User: The target is a type III secretion protein from Paracoccus.

Target sequence: MMTSAVPADQTDDLHLLMATAILCGQRGVEAHLLPVFDSWALAYPRDALAGIGRGLYLLGQGDAESAFQTIRHAAENSLTRADQARDVLESLAADLPQYAG

Starting antibody Fv: VH: DVQLQESGPSLVKPSQTLSLTCSVTGDSITLGVSSWIRKFPGNRLEYMGYVLFIGLTGYNPSLKSRISITRDTSKNQYYLDLNSVTTEDTATYYCANNPNDYWGQGTLVTVSA VL: DIVLTQSPATLSVTPGNSVSLSCRASQSVLLFLHWYQQKSHESPRLLIKAASERVSGIPSRFSGSGSGTDFTLSINSVETEDFGMYFCQQIFKSQITFGGGTKLEIK

Computed backbone of the complex, before any changes:
């Protein structure tokens, strides 16, 4: 969990920022978001958010094979947000069944 | 509990390659970030590089031409190779894991003719 | 490179008093700032991650605050086991750097 200010708990503003980063990765706009995903993975390696974001970015870049591999790994190995990674993976598998595993 | 232990030579000659091993017990290196950090005389810390759980590496730009971090997941070990060392590479070398919550005890490596 | 400047370089304090240690980044690192303690002859120990998240097992007298470029580690009612070196570390954009450290010593 990430915060942009020093609150007692995680703020809605921070979650919105991360959701926006994932959506921008999905659309392939603002390649600058990869450094944020990388920083998140370094801070929270057992949280699936960075894997989801990087995977969606890779999909937007046209690398569906790497996208599925990255999101699947996050779903299988994360302690937090693994259910969200599985949900994203299921949604992508419905659209791209040739990469469903 | 997770434990990390550095091993390798304590004395290396200039121009040689410094090679260190980090042995990890109590958790898999595939579930975190495996990194190398060094502490110079005078208490300055330098982050050297990492390998992520999916095998991606990142290196300190000042070391990028000389450093390699690799791993052997079957042995639960990861490695540092630092090429072409000079006396300025004399430091205590630490291995650390996820997100630097677990550190080895450190190993002093002296580079001297 | 993102430079982290810690101040003061040395801070002398009587046990029981409270202190604040500063870390300033040369450019925004958002919240990607960690704090470590290193006592003599020991490995570094992570205290605070992501600016304000206290790591499990760290006493509640330690707290972190700030974001962007200005960060503070606060120690409420310093105890004798708290003396040693304190380092900030940023991990933004995989350009990982440490600050120069603040030495906390007995007055």
């Amino acid at each position: 969990m990430m915060t942009s200010a020093v609150p007692a708990d995680q703020t809605d503003d921070l979650h919105l920022l991360m959701a926006t980063a994932i959506l921008c990765g999905q659309r392939g706009v603002e390649a600058h978001l990869l450094p944020v995903f990388d920083s998140w993975a370094l801070a929270y390696p057992r949280d699936a958010l960075a894997g989801i974001g990087r995977g969606l970015y890779l999909l937007g870049q046209g690398d569906a094979e790497s996208a599925f591999q990255t999101i699947r790994h996050a779903a299988e190995n994360s302690l937090t947000r693994a259910d969200q990674a599985r949900d994203v993976l299921e949604s992508l598998a419905a659209d791209l069944p040739q990469y469903a595993g | 509990d997770v434990q990390l232990q550095e091993s390798g030579p304590s004395l290396v000659k200039p121009s040689q390659t410094l090679s260190l091993t980090c042995s990890v017990t109590g958790d898999s290196i595939t579930l975190g970030v495996s990194s190398w950090i060094r502490k110079f005389p005078g208490n300055r810390l330098e982050y050297m590089g990492y390998v992520l759980f999916i095998g991606l590496t990142g290196y300190n730009p000042s070391l990028k031409s000389r450093i390699s971090i690799t791993r052997d997941t079957s042995k639960n070990q990861y490695y540092l190779d630092l090429n072409s060392v000079t006396t300025e590479d004399t430091a205590t070398y630490y291995c650390a894991n996820n997100p630097n919550d677990y550190w080895g005890q450190g190993t002093l490596v002296t580079v001297s003719a | 490179d993102i430079v982290l400047t810690q101040s003061p370089a040395t801070l002398s304090v009587t046990p029981g008093n409270s202190v604040s240690l500063s870390c300033r980044a040369s450019q925004s690192v958002l919240l990607f700032l960690h704090w470590y303690q290193q006592k003599s002859h020991e490995s570094p120990r992570l205290l605070i991650k992501a600016a304000s998240e206290r790591v499990s097992g760290i006493p509640s007298r330690f707290s972190g605050s700030g974001s962007g470029t200005d960060f503070t580690l606060s120690i409420n009612s310093v105890e004798t086991e708290d003396f040693g070196m304190y380092f900030c570390q940023q991990i933004f954009k995989s350009q990982i750097t440490f600050g120069g450290g603040t030495k906390l010593e007995i007055k």

Reply: Every structure and binding effect discussed here is computed, not measured.

User: Numbering each chain sequentially, with H: for heavy, L: for light and no prefix for the target, is I to L at position H:54 good or bad for binding?

Reply: Very good, by prediction. The starting design has no reliable placement, whereas this variant settles with H:L54 against Q69, T70 and H73. The two side chains are the same size, so leucine's branching probably fits this helix better. This becomes the reference.

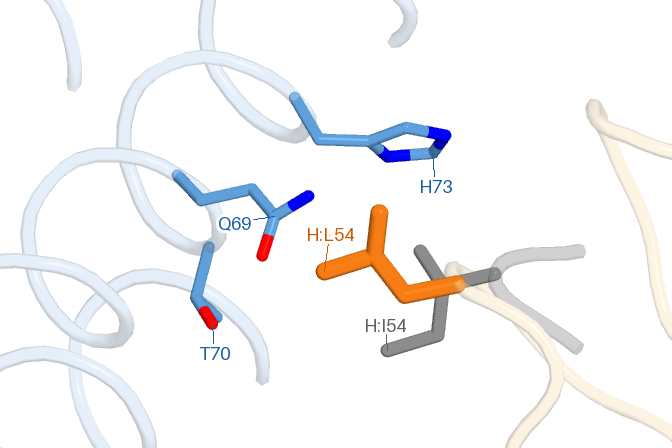
I to L at position H:54, with the old side chain gray, the new one orange and target Q69, T70 and H73 blue. Only one of the repeated predictions is pictured each time, with dashes for its possible hydrogen bonds; the text follows the consensus of the predictions, so the two can differ.

User: Real talk, is combining L to K at position H:54, K to N at L:49 and F to I at L:92 bad news?

Reply: Yes, predicted binding suffers greatly. In the reference, H:L54 meets Q69, T70 and H73, L:K49 lies against Y44, and L:F92 grazes S39. The variant has no dependable pose, and no single edit can be blamed.

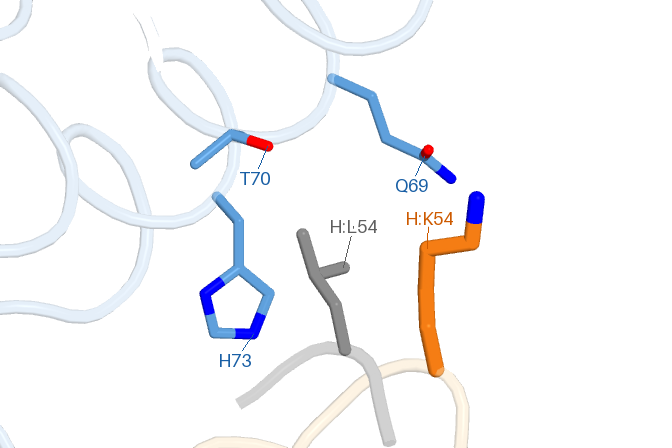
L to K at position H:54, overlaid on the reference pose beside Q69, T70 and H73.

User: With L to M at position H:52, would the complex be more or less stable?

Reply: Less stable, as modelled. Methionine still touches A41, and L:K49 gains a hydrogen bond to the A43 backbone, but H:F53 and H:L56 lose R54, and H:L54 loses T70. The longer side chain may displace its loop.

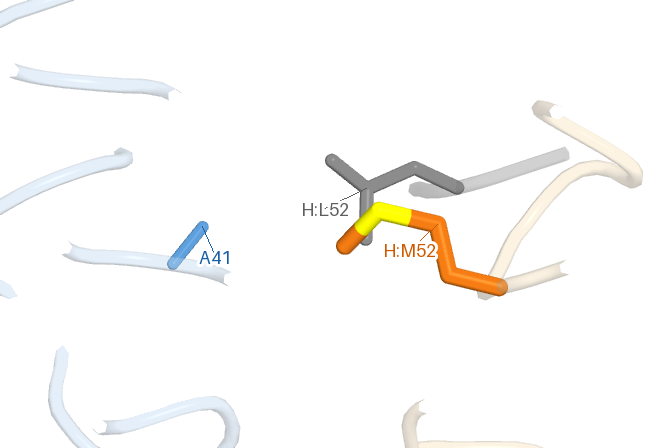
L to M at position H:52, beside A41.

User: Choose one label for T to W at position H:30 plus L to F at both H:31 and H:52: beneficial, detrimental, or neutral.

Reply: Strongly detrimental, the predictions say. Originally H:T30 brushes H73, H:L31 meets R46 and N77, and H:L52 meets A41. No clear placement survives. Three larger rings may crowd the interface, though their effects are inseparable.

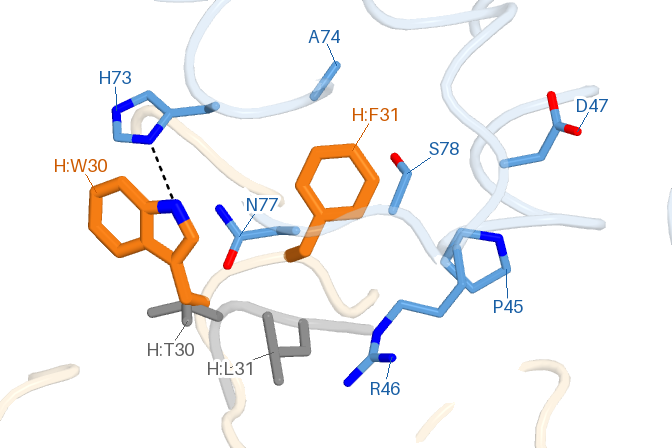
T to W at position H:30 and L to F at H:31, among P45, R46, H73 and N77.

User: Good or bad for binding: I to N at position L:91?

Reply: Bad, by prediction. Asparagine keeps the L42 contact and the backbone hydrogen bond to S39. It adds a bond to the S39 backbone, as L:K49 does to that of A43, but stops packing against A43. Nonpolar coverage seems worth more here than extra hydrogen bonds.

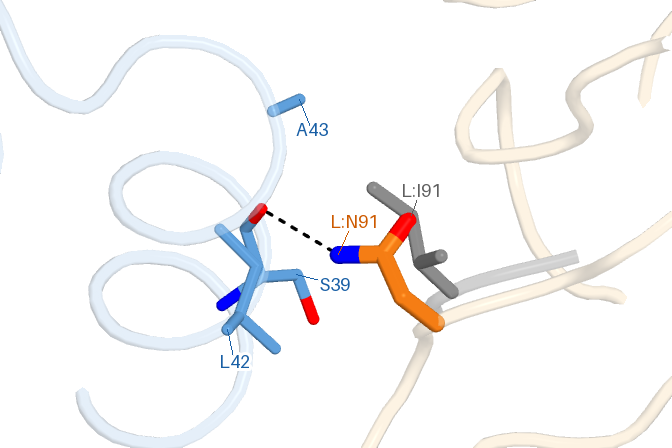
I to N at position L:91, with S39, L42 and A43.

User: Is F to S at position L:32 bad news for binding?

Reply: Yes, computed binding suffers badly. The ring rests against S39, W40 and A43, and with serine the antibody finds no convincing position. A small polar group probably cannot fill that space.

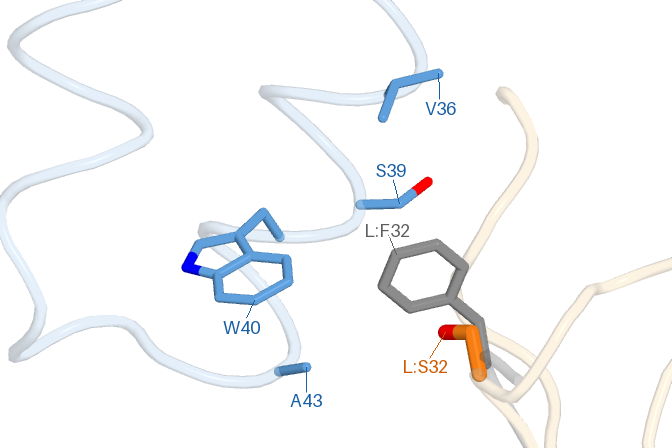
F to S at position L:32, overlaid on the reference pose near V36, S39, W40 and A43.

User: Would F to Y at position L:92 make the complex more or less stable?

Reply: About equally stable, as modelled. Phenylalanine only skims S39, while tyrosine reaches P35 and V36. L:K49 gains a hydrogen bond to the A43 backbone, but L:I96 loses L42, so the changes may cancel. The reference stays.

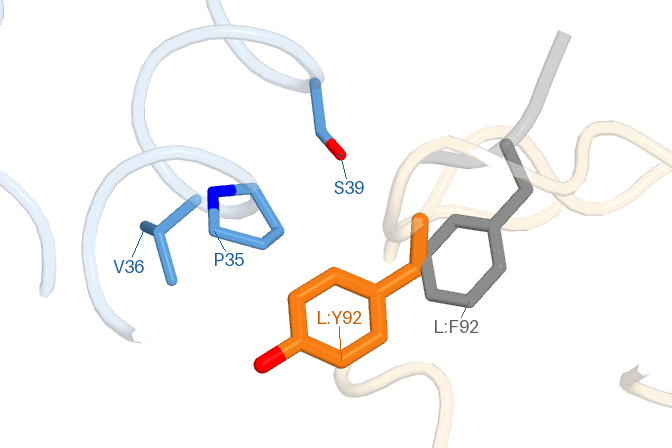
F to Y at position L:92, near P35, V36 and S39.

User: Choose a label for L to I at position H:52: beneficial, detrimental, or neutral.

Reply: Detrimental to predicted binding. Isoleucine loses steady contact with A41, and H:P99 loses A43. New contacts from L:K49 to the A43 backbone and L:F92 to P35 apparently fail to compensate.

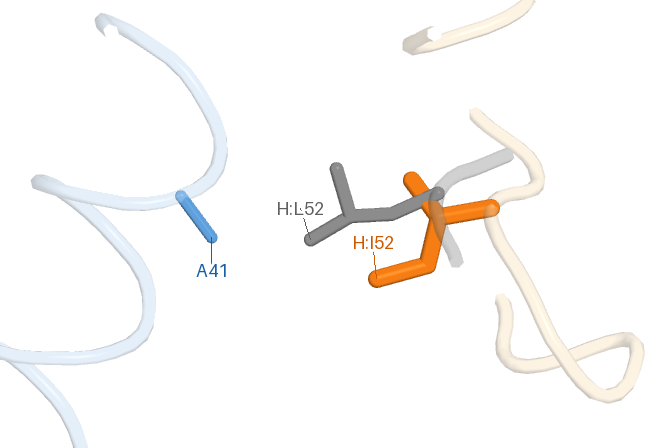
L to I at position H:52, next to A41.

User: Good or bad: Y to R at position H:50, F to L at H:53 and H to L at L:34 together?

Reply: Very bad, by prediction. The reference has H:Y50 on L42, H:F53 on R54 and H73, and L:H34 just reaching A43. The variant cannot be placed reliably. Lost aromatic packing may contribute, but no edit is isolated.

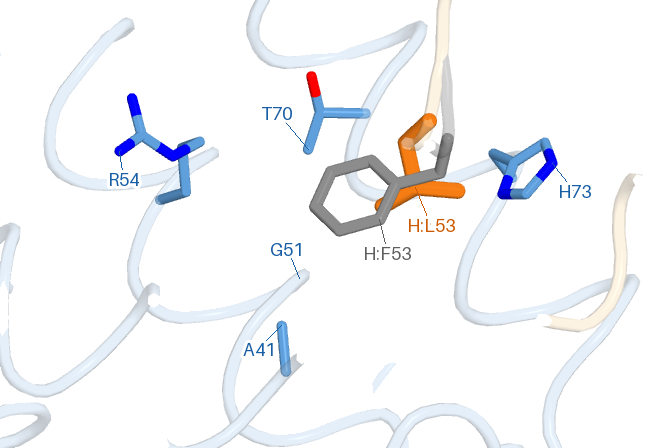
F to L at position H:53, among A41, G51, R54, T70 and H73.

User: Real talk, is I to T at position L:96 bad news?

Reply: Yes, expected binding drops sharply. Isoleucine presses against L42, and threonine leaves the pose unresolved. A smaller, more polar side chain is plausibly a poor partner for that leucine.

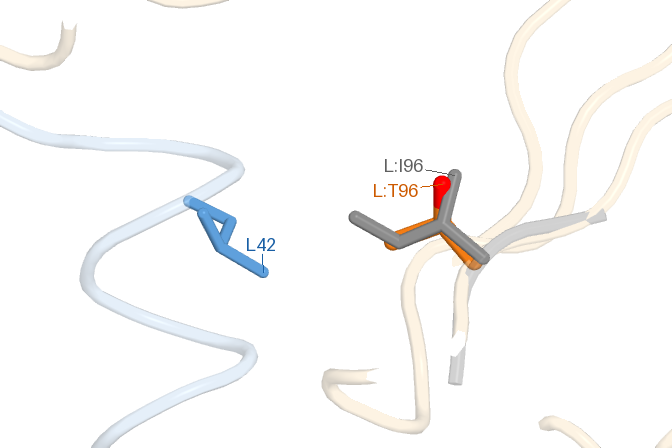
I to T at position L:96, overlaid on the reference pose beside L42.

User: If F to W at position L:32 goes in, is the complex more or less stable?

Reply: Far less stable, as modelled. Packing against S39, W40 and A43 gives way to an uncertain pose. Since serine also fares badly, this site appears to need something close to phenylalanine's size and shape.

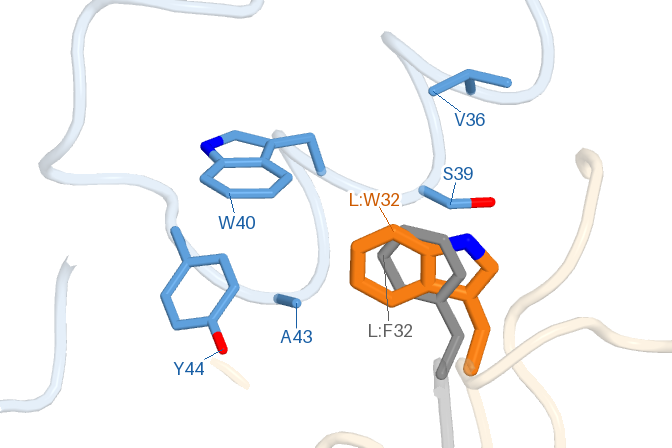
F to W at position L:32, among V36, S39, W40, A43 and Y44.

User: Is L to K at position H:52 beneficial, detrimental, or neutral?

Reply: Severely detrimental, the predictions say. Leucine covers A41, while lysine yields no trustworthy arrangement. Burying a charge against alanine's methyl group is probably costly.

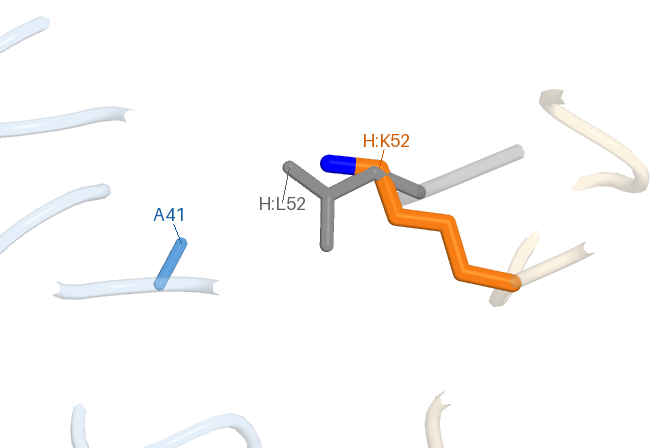
L to K at position H:52, facing A41.

User: Good or bad for binding: Y to L at position H:50?

Reply: Very bad for computed binding. Tyrosine lies against L42, and with leucine no settled pose emerges. Being nonpolar seems insufficient without the ring's reach or flat face.

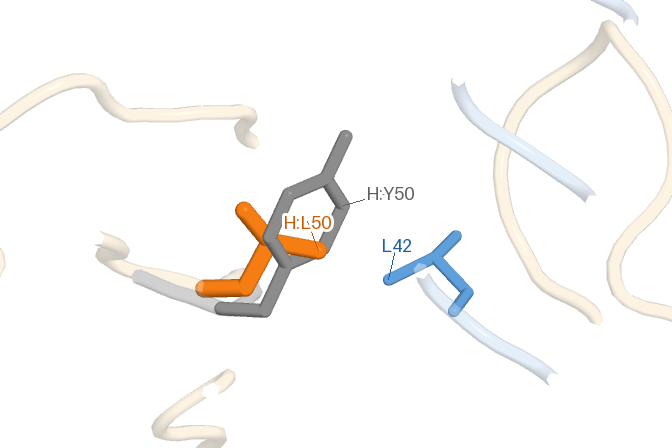
Y to L at position H:50, overlaid on the reference pose near L42.

User: Is F to W at position H:53 bad news?

Reply: No, good news: predicted binding rises. Phenylalanine meets R54 and H73, whereas tryptophan spans A41, G51, T70 and H73. Its larger ring system seems to bridge neighbouring helices better. This variant becomes the reference.

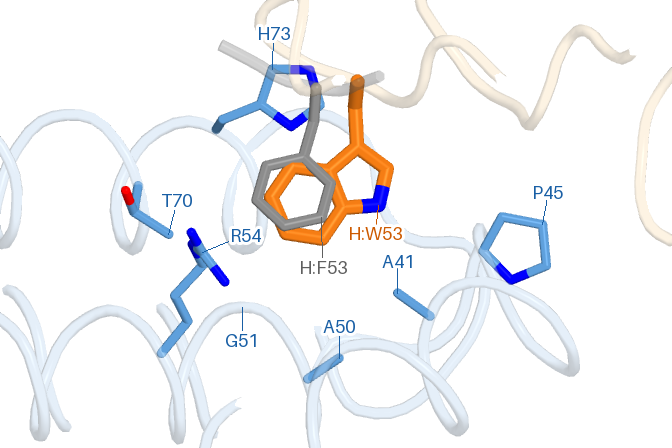
F to W at position H:53, surrounded by A41, P45, A50, G51, R54, T70 and H73.

User: Would I to Q at position L:91 leave the complex more or less stable?

Reply: Less stable, as modelled. Glutamine retains L42 and the backbone hydrogen bond to S39 but loses A43, as asparagine does. Both results suggest a preference for a nonpolar side chain.

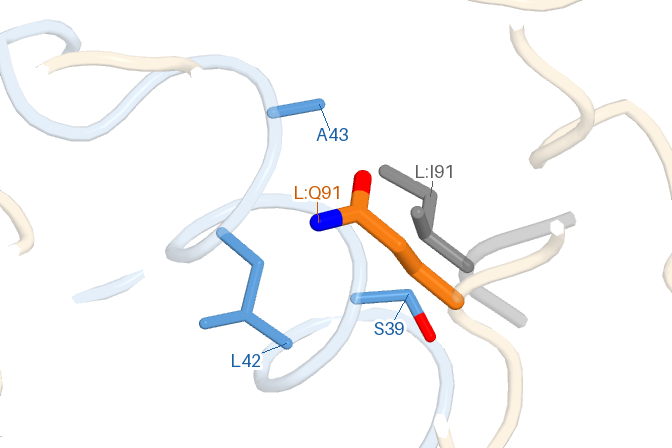
I to Q at position L:91, beside S39, L42 and A43.

User: Choose one label for L to I at position H:56, N to S at H:98 and S to L at L:52 together: beneficial, detrimental, or neutral.

Reply: Beneficial, by prediction. H:I56 still meets R54, H:S98 still grazes P45, and L:L52 still meets Q10, while H:W53 gains A50. These contacts do not reveal which edit helps. All three enter the reference.

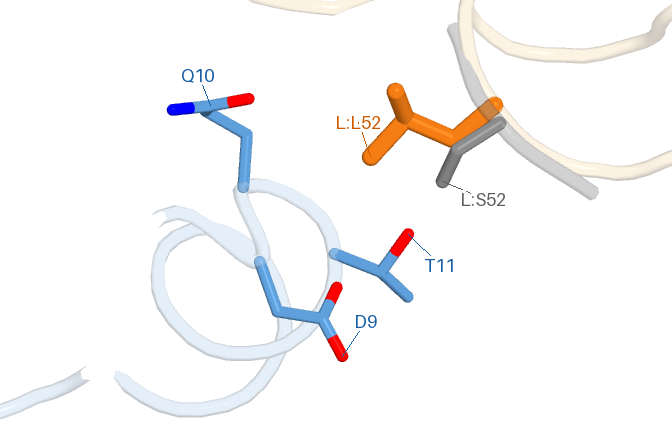
S to L at position L:52, near D9, Q10 and T11.

User: Good or bad for binding: L to W at position H:52?

Reply: Very bad, the predictions say. Tryptophan keeps A41 and adds R54, and L:H34 gains A43. However, H:W53 loses its packing against A41 and P45 and its hydrogen bond to the P45 backbone. The added bulk probably dislodges that neighbour.

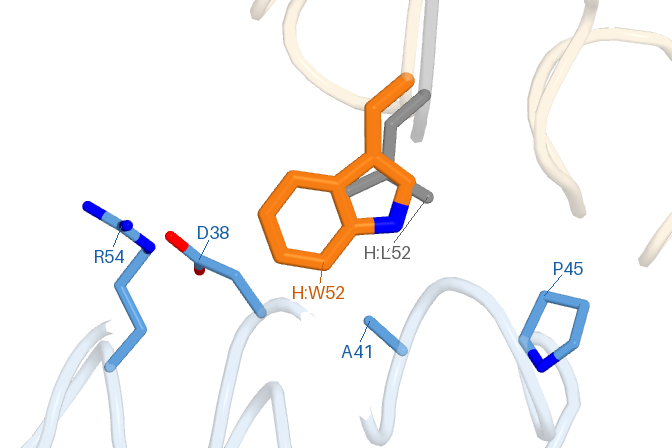
L to W at position H:52, among D38, A41, P45 and R54.

User: Real talk, is L to I at position H:52 bad news on the current reference?

Reply: Yes, predicted binding suffers again. Isoleucine keeps A41 this time, but H:W53 loses packing against P45, R54 and T70. Branching close to the backbone may shift the loop.

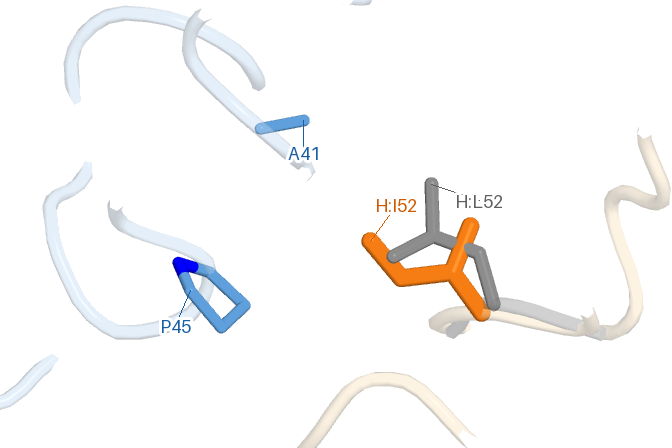
L to I at position H:52, with A41 and P45.

User: Which design is best overall?

Reply: The current reference, carrying H:W53, H:L54, H:I56, H:S98 and L:L52. It is predicted to bind far better than the start, with moderate confidence in its interface.

Final sequence: VH: DVQLQESGPSLVKPSQTLSLTCSVTGDSITLGVSSWIRKFPGNRLEYMGYVLWLGITGYNPSLKSRISITRDTSKNQYYLDLNSVTTEDTATYYCANSPNDYWGQGTLVTVSA VL: DIVLTQSPATLSVTPGNSVSLSCRASQSVLLFLHWYQQKSHESPRLLIKAALERVSGIPSRFSGSGSGTDFTLSINSVETEDFGMYFCQQIFKSQITFGGGTKLEIK

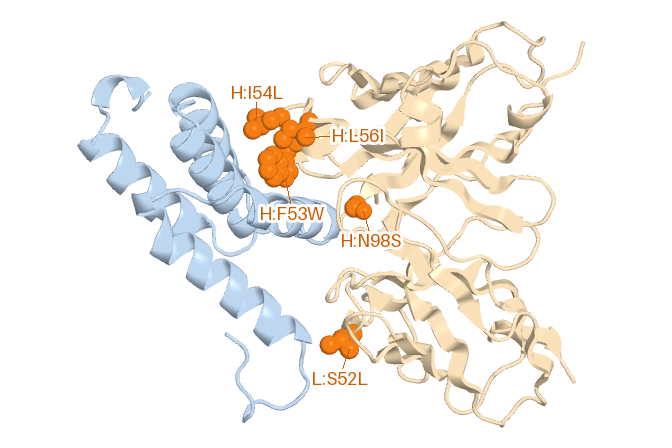
The final complex, with the target pale blue, the binder pale orange and side chains that differ from the start as orange spheres.

User: What does this target want from a binder?

Reply: The predictions favor closely fitted, mostly nonpolar packing. In the second heavy-chain binding loop, that means tryptophan at H:53 between the P45 loop and nearby helices, leucine at H:54 against Q69, T70 and H73, and leucine at H:52 against A41, where every replacement tried fares worse.

Along the S39 to A43 stretch, they favor phenylalanine at L:32, with tyrosine at H:50 and isoleucines at L:91 and L:96 surrounding L42. L:92 accepts phenylalanine or tyrosine.

They argue against polar or charged replacements at the nonpolar sites, extra bulk at H:52 or L:32, and trading snug packing for additional hydrogen bonds.